The starting design is a 90-residue minibinder that lays its third and fourth helices, and the loop between them, against a chemotaxis signal transduction protein from Bacilli.

Target: MSIEKAVVFLCGTEQYAVPVEQVVSIEKLERVTPIPHLPNYLLGFTRIRGELTPIIDFQTILYNRPTNTPTSKIIVLKTELINYGLVVADAKEIIDFEEGVLKQMGLVNYEKTKYFTAVANLEDRMISCIDPNILVHSLDGIREIIEYLHEMNQQENQTN

Starting design: KIFIIIFKDDDGKIVKKITVKGFKDVVKEAIKYLKGKDKKRVKVFKELLKDVDDNDTLEELLDKLFEKVQNKGFSPALFFYNIDIIEINQ

Co-folded model of the target and the binder:
Amino acid sequence: MSIEKAVVFLCGTEQYAVPVEQVVSIEKLERVTPIPHLPNYLLGFTRIRGELTPIIDFQTILYNRPTNTPTSKIIVLKTELINYGLVVADAKEIIDFEEGVLKQMGLVNYEKTKYFTAVANLEDRMISCIDPNILVHSLDGIREIIEYLHEMNQQENQTN
Amino acid sequence: KIFIIIFKDDDGKIVKKITVKGFKDVVKEAIKYLKGKDKKRVKVFKELLKDVDDNDTLEELLDKLFEKVQNKGFSPALFFYNIDIIEINQ
Repeated sequence: MSIEKAVVFLCGTEQYAVPVEQVVSIEKLERVTPIPHLPNYLLGFTRIRGELTPIIDFQTILYNRPTNTPTSKIIVLKTELINYGLVVADAKEIIDFEEGVLKQMGLVNYEKTKYFTAVANLEDRMISCIDPNILVHSLDGIREIIEYLHEMNQQENQTN
Repeated sequence: KIFIIIFKDDDGKIVKKITVKGFKDVVKEAIKYLKGKDKKRVKVFKELLKDVDDNDTLEELLDKLFEKVQNKGFSPALFFYNIDIIEINQ
């Protein structure tokens, strides 16, 4: 694995990272309204730089515990499937992973951990690296969220 | 069911390879390897050992492991690196 620049963030007490090249922005978590009948990891939709963006709670994905803090951040990610906001506890660090610190994941193709691509083993901490494309593709109910997003965009276009 | 457990070092080089019958022995060998090396994973694998069923599928075993890791608030990625489990199909 080549050297990779990444945004490091917290969820719970553990550290995670995403490739900086997929980060569009880091925003404050603004109030959003849950949408009935959509998955519980979806906090709602908000406009970020003019784009209606689904806001996904990483703590719910990992630990089945909804985020309940106004100090949370949204990491806005661009992916092949959709752009989405990932809610995290804090996101203050950008790190360059040198070759040799990123460790191979196991060979077991387990769907619930598939989006972890590597572990960075640093002297004082371990960071779990995530592929945002694999993450969003792996979410139960993501198709329904995409359909809802398309319906909302079509309603907006109809008023034009 | 026959499993091969492969333990790798930080460079991905195979350090130990063990063939066992059944998931209880998979978990026991993981504990034995990690003892003295990784207290966090040993603790989780010891709890898993109480819950493992040799009639489980590999996915069912991994679901049990994932739930125990989730309940402790640990990163799931930390429990799979450097250990590979290969099921031998008949």

On the binder's third helix, Leu62, Asp63 and Phe66 gather around target Tyr110, with Asp63 forming a salt bridge to target Lys112, while Gln70 reaches the target's own Leu62. On the fourth helix, Leu78 and Tyr81 cover target Val119 and Met126, and Phe80 pairs its backbone with that of target Gly106. Just beyond, binder Asp84 hydrogen-bonds to the backbone of target Leu107. All structures and effects described here are computed, and none has been confirmed by experiment.

The first trial, D38S, leaves predicted affinity about where it was. Neither aspartate nor serine makes a lasting contact with the target from this binder loop, so the charge seems to matter little. The starting design stays.

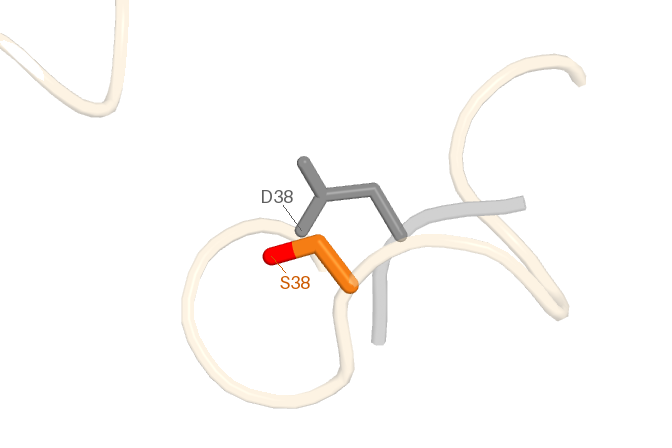
D38S, with the old side chain in gray and the new in orange; target residues, blue in the close-ups, are too distant to appear here. Throughout, dashed lines are the polar contacts of just the one model drawn; the text follows the consensus of the predictions, so the two can differ.

In the second trial, F66R is predicted to weaken binding greatly and is discarded. Binder Phe66 rests against target Tyr110, Lys112 and Thr113, and with arginine the binder can no longer be placed reliably. A flexible, charged side chain is probably a poor substitute for a ring that offers these residues a broad nonpolar face.

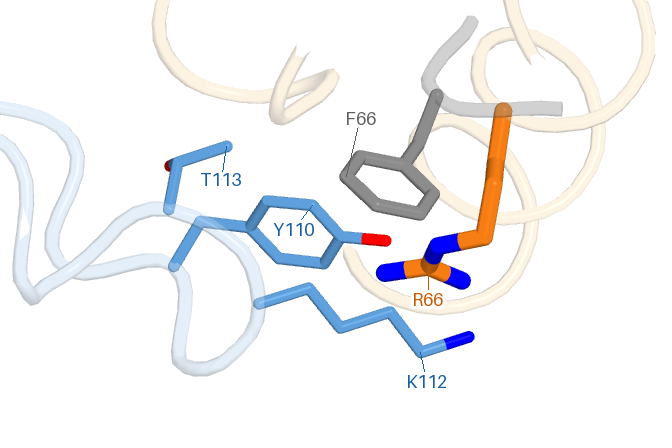
F66R laid onto the earlier design's pose, with target Tyr110, Lys112 and Thr113.

The third trial combines D10N and E47D, and predicted affinity rises. Binder Asp10 lay against target Lys103 with a backbone hydrogen bond, whereas Asn10 only grazes it and target Asn121; position 47 stays off the interface. Elsewhere, binder Gln70, Ser75 and Tyr81 gain hydrogen bonds to target Ile61, Tyr16 and Gly106, respectively, while the losses include binder Lys40's salt bridge to target Glu14. The benefit may come from this resettling, though neither change can be credited alone. Both are carried forward.

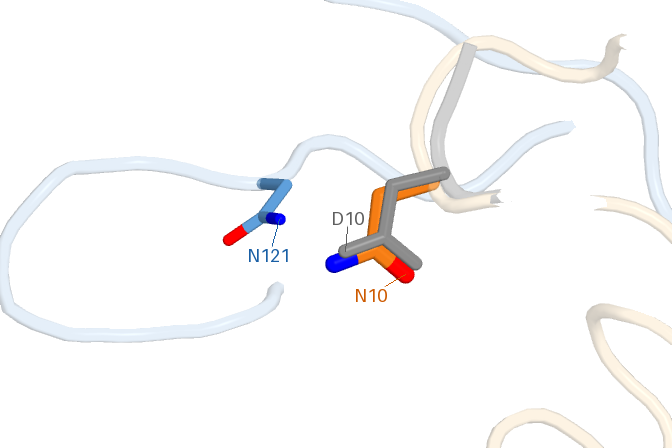
D10N beside target Asn121, with the old binder laid onto the new pose.

G73R, F74V and P76F, made together in the fourth trial, are strongly disfavored by the calculation. Binder Gly73 and Phe74 brushed target Tyr63, and Pro76 sat against target Leu62; the variant has no dependable placement. Losing a flexible glycine, or a proline at the start of a helix, could distort this turn, but the causes cannot be separated. None is kept.

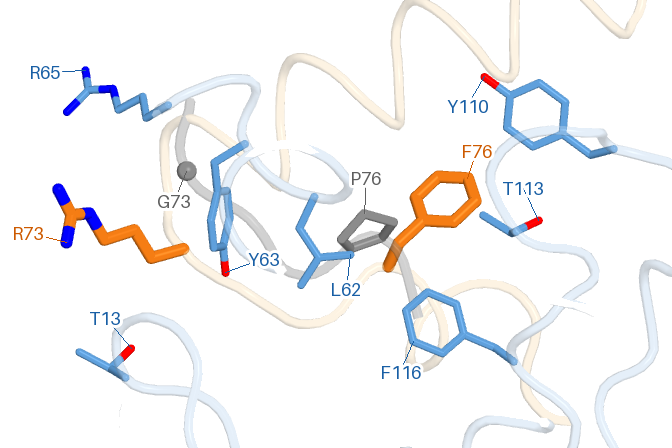
P76F and G73R, with target residues including Leu62, Tyr63 and Phe116.

The fifth trial, L62V with D84S, is predicted to destabilize the complex. Binder Val62 still meets target Tyr110, but lacks leucine's backbone hydrogen bond to it and its reach to target Leu107. Binder Ser84 gives up aspartate's hydrogen bond to that same Leu107. Either change could loosen the hold on this target loop, and both are dropped.

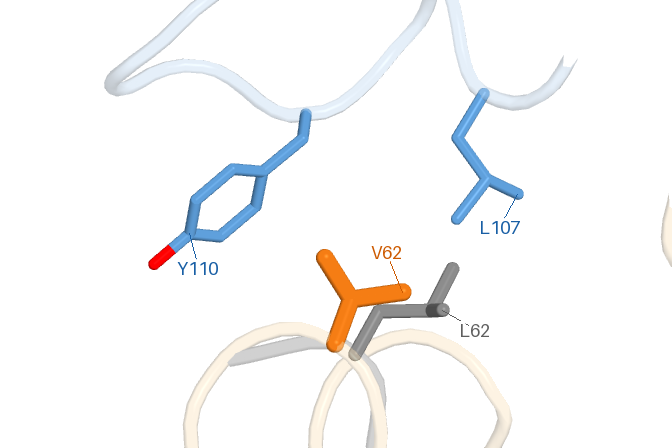
L62V with target Leu107 and Tyr110, the old binder laid onto the new pose.

With D84S alone, in the sixth trial, predicted affinity falls. Serine hydrogen-bonds to the backbone of target Gly106 instead of Leu107 and loses aspartate's packing against both. Binder Tyr81 and Ile83 also lose their backbone pairing with this loop, suggesting that serine unsettles the neighboring main chain. Asp84 stays.

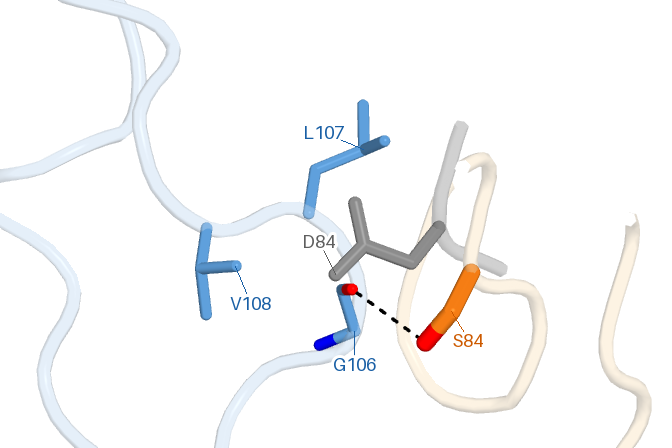
D84S beside target Gly106, Leu107 and Val108.

The seventh trial makes I86E, which is predicted to be helpful. Neither residue engages the target steadily from the binder's third strand, so the contacts do not explain the gain. Glu86 joins Asn10 and Asp47 in the best design so far.

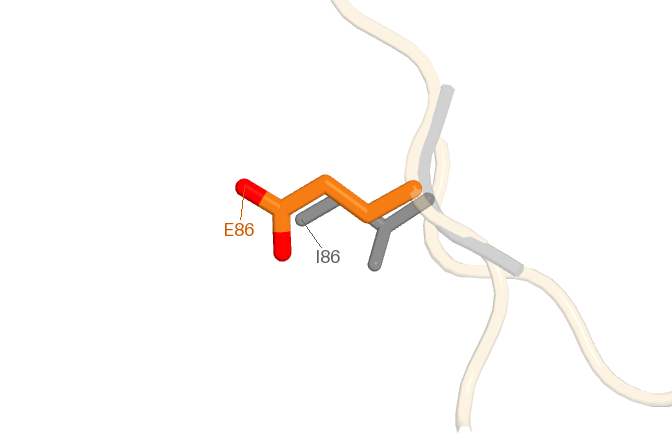
I86E, with no target residue near enough to draw.

N10T and L62V, the eighth trial, are predicted to weaken binding. Binder Thr10 makes a backbone hydrogen bond to target Lys103, and Val62 this time reaches both target Leu107 and Tyr110. As in the fifth trial, however, binder residues 62 and 63 lose their backbone hydrogen bonds to Tyr110. A beta-branched valine may sit awkwardly in this helix, although neither trial isolates it. The pair is set aside.

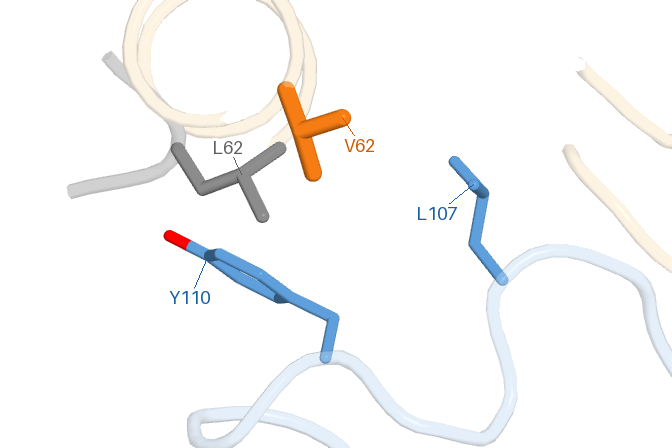
L62V against target Leu107 and Tyr110.

In the ninth trial, N82H is predicted to stabilize the complex. Binder Asn82 had no regular partner, while histidine lies against target Met126. Binder Asn10 also comes onto that methionine, Leu78 meets target Val119, and Asp11 hydrogen-bonds to target Asn121, though Tyr81 loses its backbone bond to target Gly106. Fuller coverage of the target's nonpolar strand surface plausibly accounts for the gain, and His82 is kept.

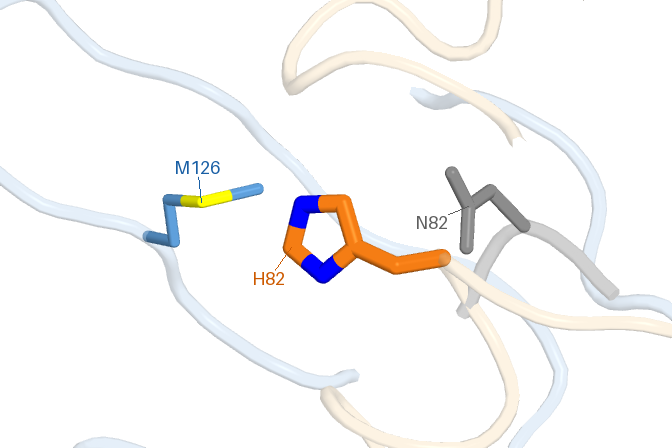
N82H next to target Met126.

F74Y, the tenth trial, is predicted to be harmless but no improvement. Either ring only skims target Tyr63, so the added hydroxyl seems to find no use. Binder Asp84 loses its hydrogen bond to target Leu107 without evident cost. The best design so far is unchanged.

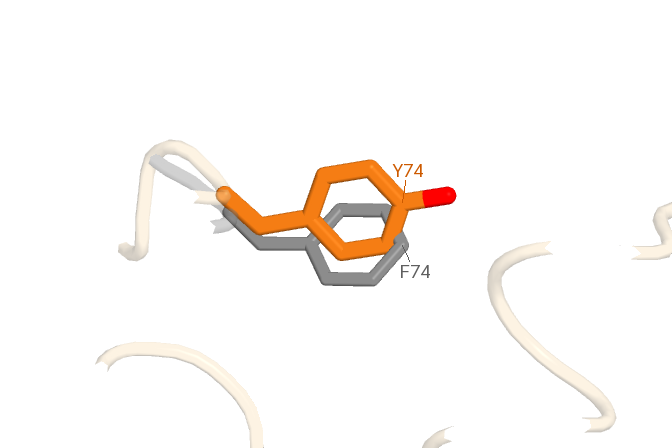
F74Y, with no target residue within drawing distance.

The eleventh trial tries F74L, and predicted affinity holds about level. Leucine is just as peripheral to target Tyr63, which binder Gln70 now leans on. Binder His82 leaves target Met126 and Asp84 loses its bond to target Leu107, suggesting that neither contact is essential. The change is not adopted.

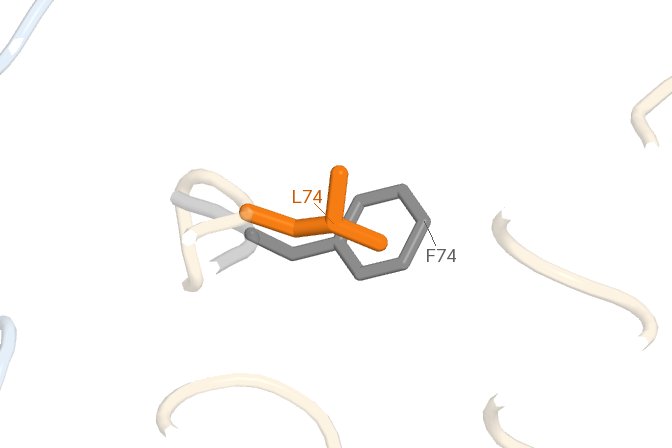
F74L, with no target residue close enough to show.

The calculation is indifferent to the twelfth trial's N71K, F74L and I88V. Binder Lys71 comes just within reach of target Arg65, Leu74 remains at the edge of target Tyr63, and position 88 stays off the interface. Binder His82 and Asp84 lose their packing against target Met126 and Gly106, respectively, with no apparent penalty. The set is not retained.

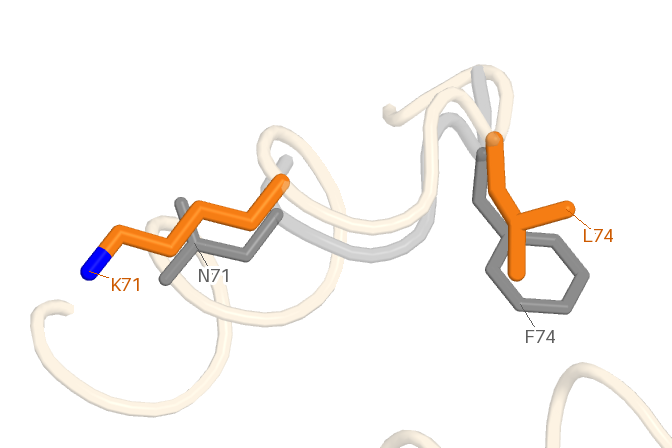
F74L and N71K, with no target residue near enough to appear.

N71K by itself, in the thirteenth trial, is predicted to be neutral. Asparagine had no steady target contact, and lysine's glancing approach to target Arg65 is presumably too loose for the like charges to matter. Binder Asn71 stays.

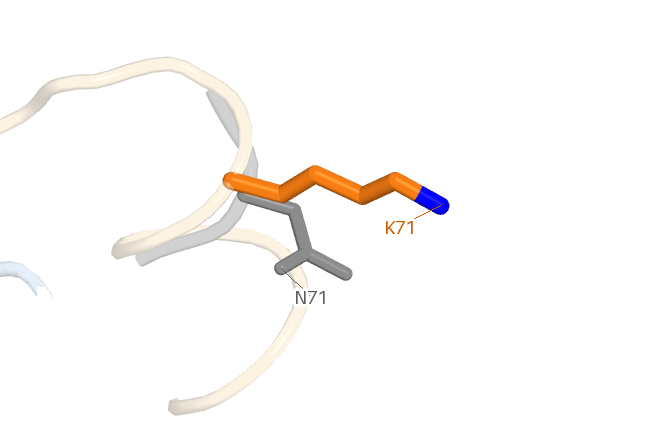
N71K, with the target too distant to draw.

The fourteenth trial, I18V, is neither favored nor disfavored. It trims a carbon from a side chain on the binder's second strand that has no persistent target contact before or after. Ile18 remains.

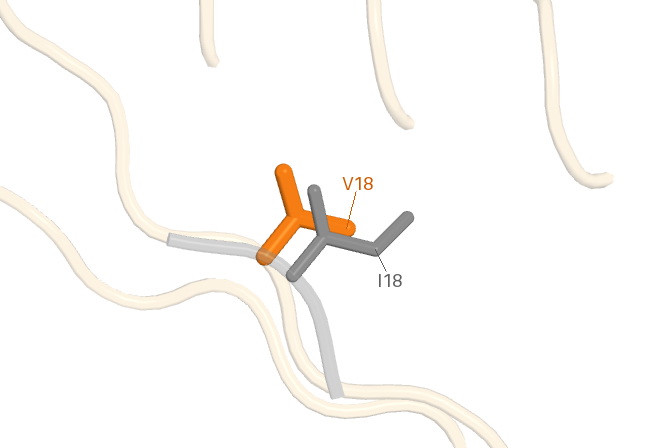
I18V, with no target residue in range.

Pairing F74L with D84G in the fifteenth trial leaves predicted binding much the same. Binder Leu74 still skirts target Tyr63, Gly84 gives up aspartate's contacts with target Gly106 and Leu107, and His82 comes off target Met126. The aspartate is thus dispensable here, although serine was disfavored. Glycine may allow a backbone shape that serine does not, or the changes adopted since may have made the site more tolerant. The pair is not taken up.

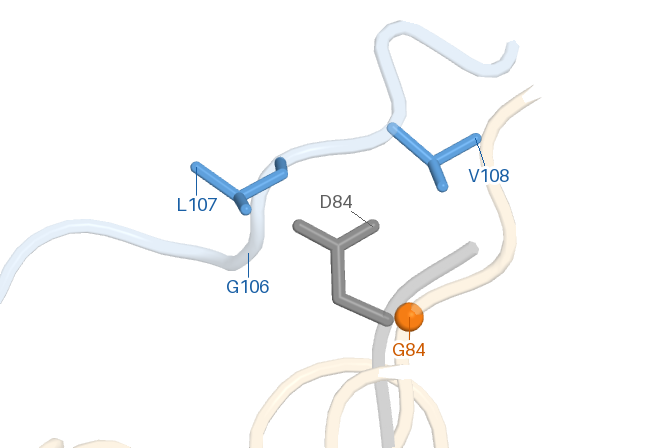
D84G with target Gly106, Leu107 and Val108.

In the sixteenth trial, K13N and D84G are predicted to be harmless, with no gain. Binder position 13 stays clear of the target, and Gly84 lightly touches target Gly106 and Leu107. Binder Lys8 now lies along Gly106 and hydrogen-bonds to the backbones of target Gln104 and Met105, perhaps offsetting the lost contacts of binder Asp84 and His82. The best design so far stands.

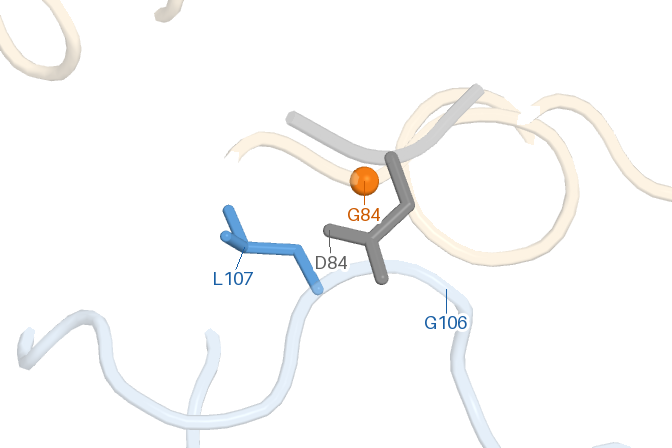
D84G near target Gly106 and Leu107.

The seventeenth trial brings together V27I, F74L and D84G, and is predicted to strengthen binding. Binder Leu74 and Gly84 make only marginal contact, and His82 again leaves target Met126. Binder Lys8 bonds to the backbones of target Gln104 and Met105, and Ile6 settles against target Gly106. Only V27I distinguishes this variant from the fifteenth, so it appears to make the difference in this setting. Position 27, on the binder's first helix, has no steady target contact either way; the larger side chain might act through the fold to position the first strand. All three changes are kept.

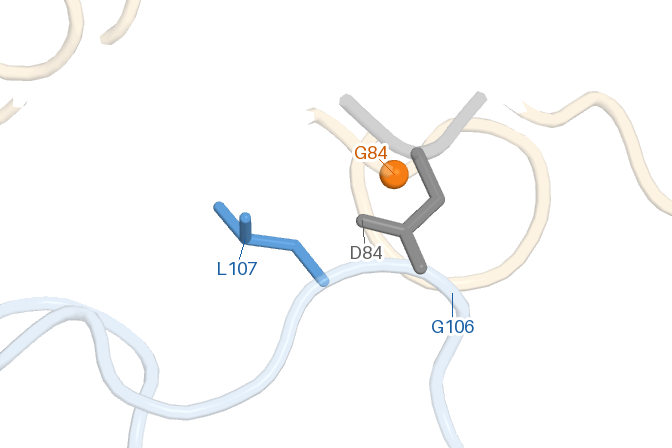
D84G alongside target Gly106 and Leu107.

With I6N, N10H and Y81D in the eighteenth trial, predicted affinity falls sharply. Binder Tyr81 spanned target Lys103, Gln104, Met105, Val119 and Met126 and paired with the backbone of Gly106, whereas aspartate scarcely reaches Met105. Binder Asn6 loses target Gly106, His10 loses target Asn121 and Met126, and the hydrogen bonds from binder Lys8 and Asp11 disappear. A short carboxylate on a largely nonpolar patch is a likely cause, but all three changes remove contacts and may share the blame. They are discarded.

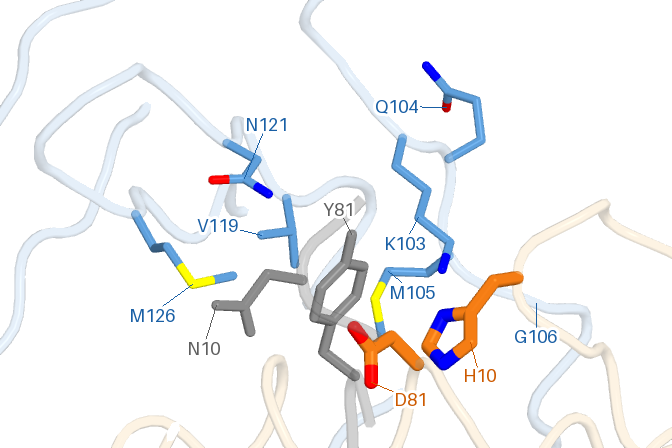
Y81D and N10H, with target residues including Lys103, Met105, Val119, Asn121 and Met126.

The best design overall comes from the seventeenth trial and carries D10N, V27I, E47D, F74L, N82H, D84G and I86E. The calculation favors it by a wide margin over the start and predicts its interface with confidence.

Final design: KIFIIIFKDNDGKIVKKITVKGFKDVIKEAIKYLKGKDKKRVKVFKDLLKDVDDNDTLEELLDKLFEKVQNKGLSPALFFYHIGIEEINQ

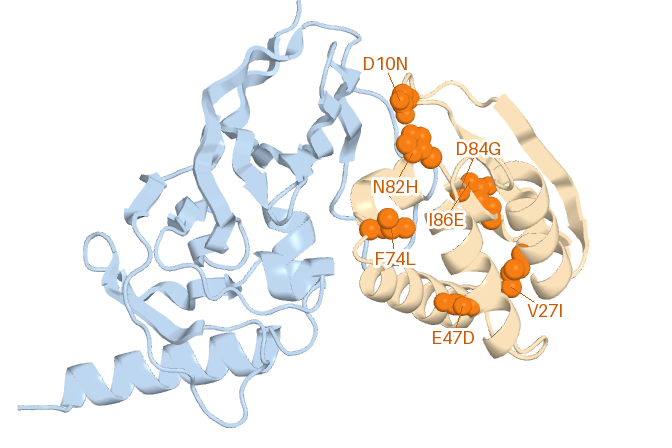
The final complex, with the target in pale blue, the binder in pale orange and the side chains that differ from the start as orange spheres.

The predictions favor a binder that follows the target's loop from Lys103 to Thr113 and covers the nonpolar surface beside it. On the binder, that means an aromatic ring at 66 and probably leucine at 62 around target Tyr110, with a large aromatic at 81 over target Val119 and Met126. Binder Ala77, Leu78 and Phe80 add nonpolar packing, Asp63 meets target Lys112, and Gln70 and Ser75 supply hydrogen bonds, though these positions were never varied. The target loop's exposed backbone is met by the main chain of binder Phe80 and Tyr81, and by Ile6 and Lys8, while the small polar binder residues Asn10 and Asp11 bond to target Asn121.

Binder Ile27, His82 and Glu86 are favored despite having no steady contact in the final complex, so positions outside the interface deserve attention too. Position 74 accepts phenylalanine, tyrosine or leucine, and 84 accepts aspartate or glycine. The predictions argue against arginine at 66 and serine at 84. With less certainty, because those changes came in groups, they also argue against valine at 62, a short acid at 81, and rebuilding the turn from binder Gly73 to Pro76.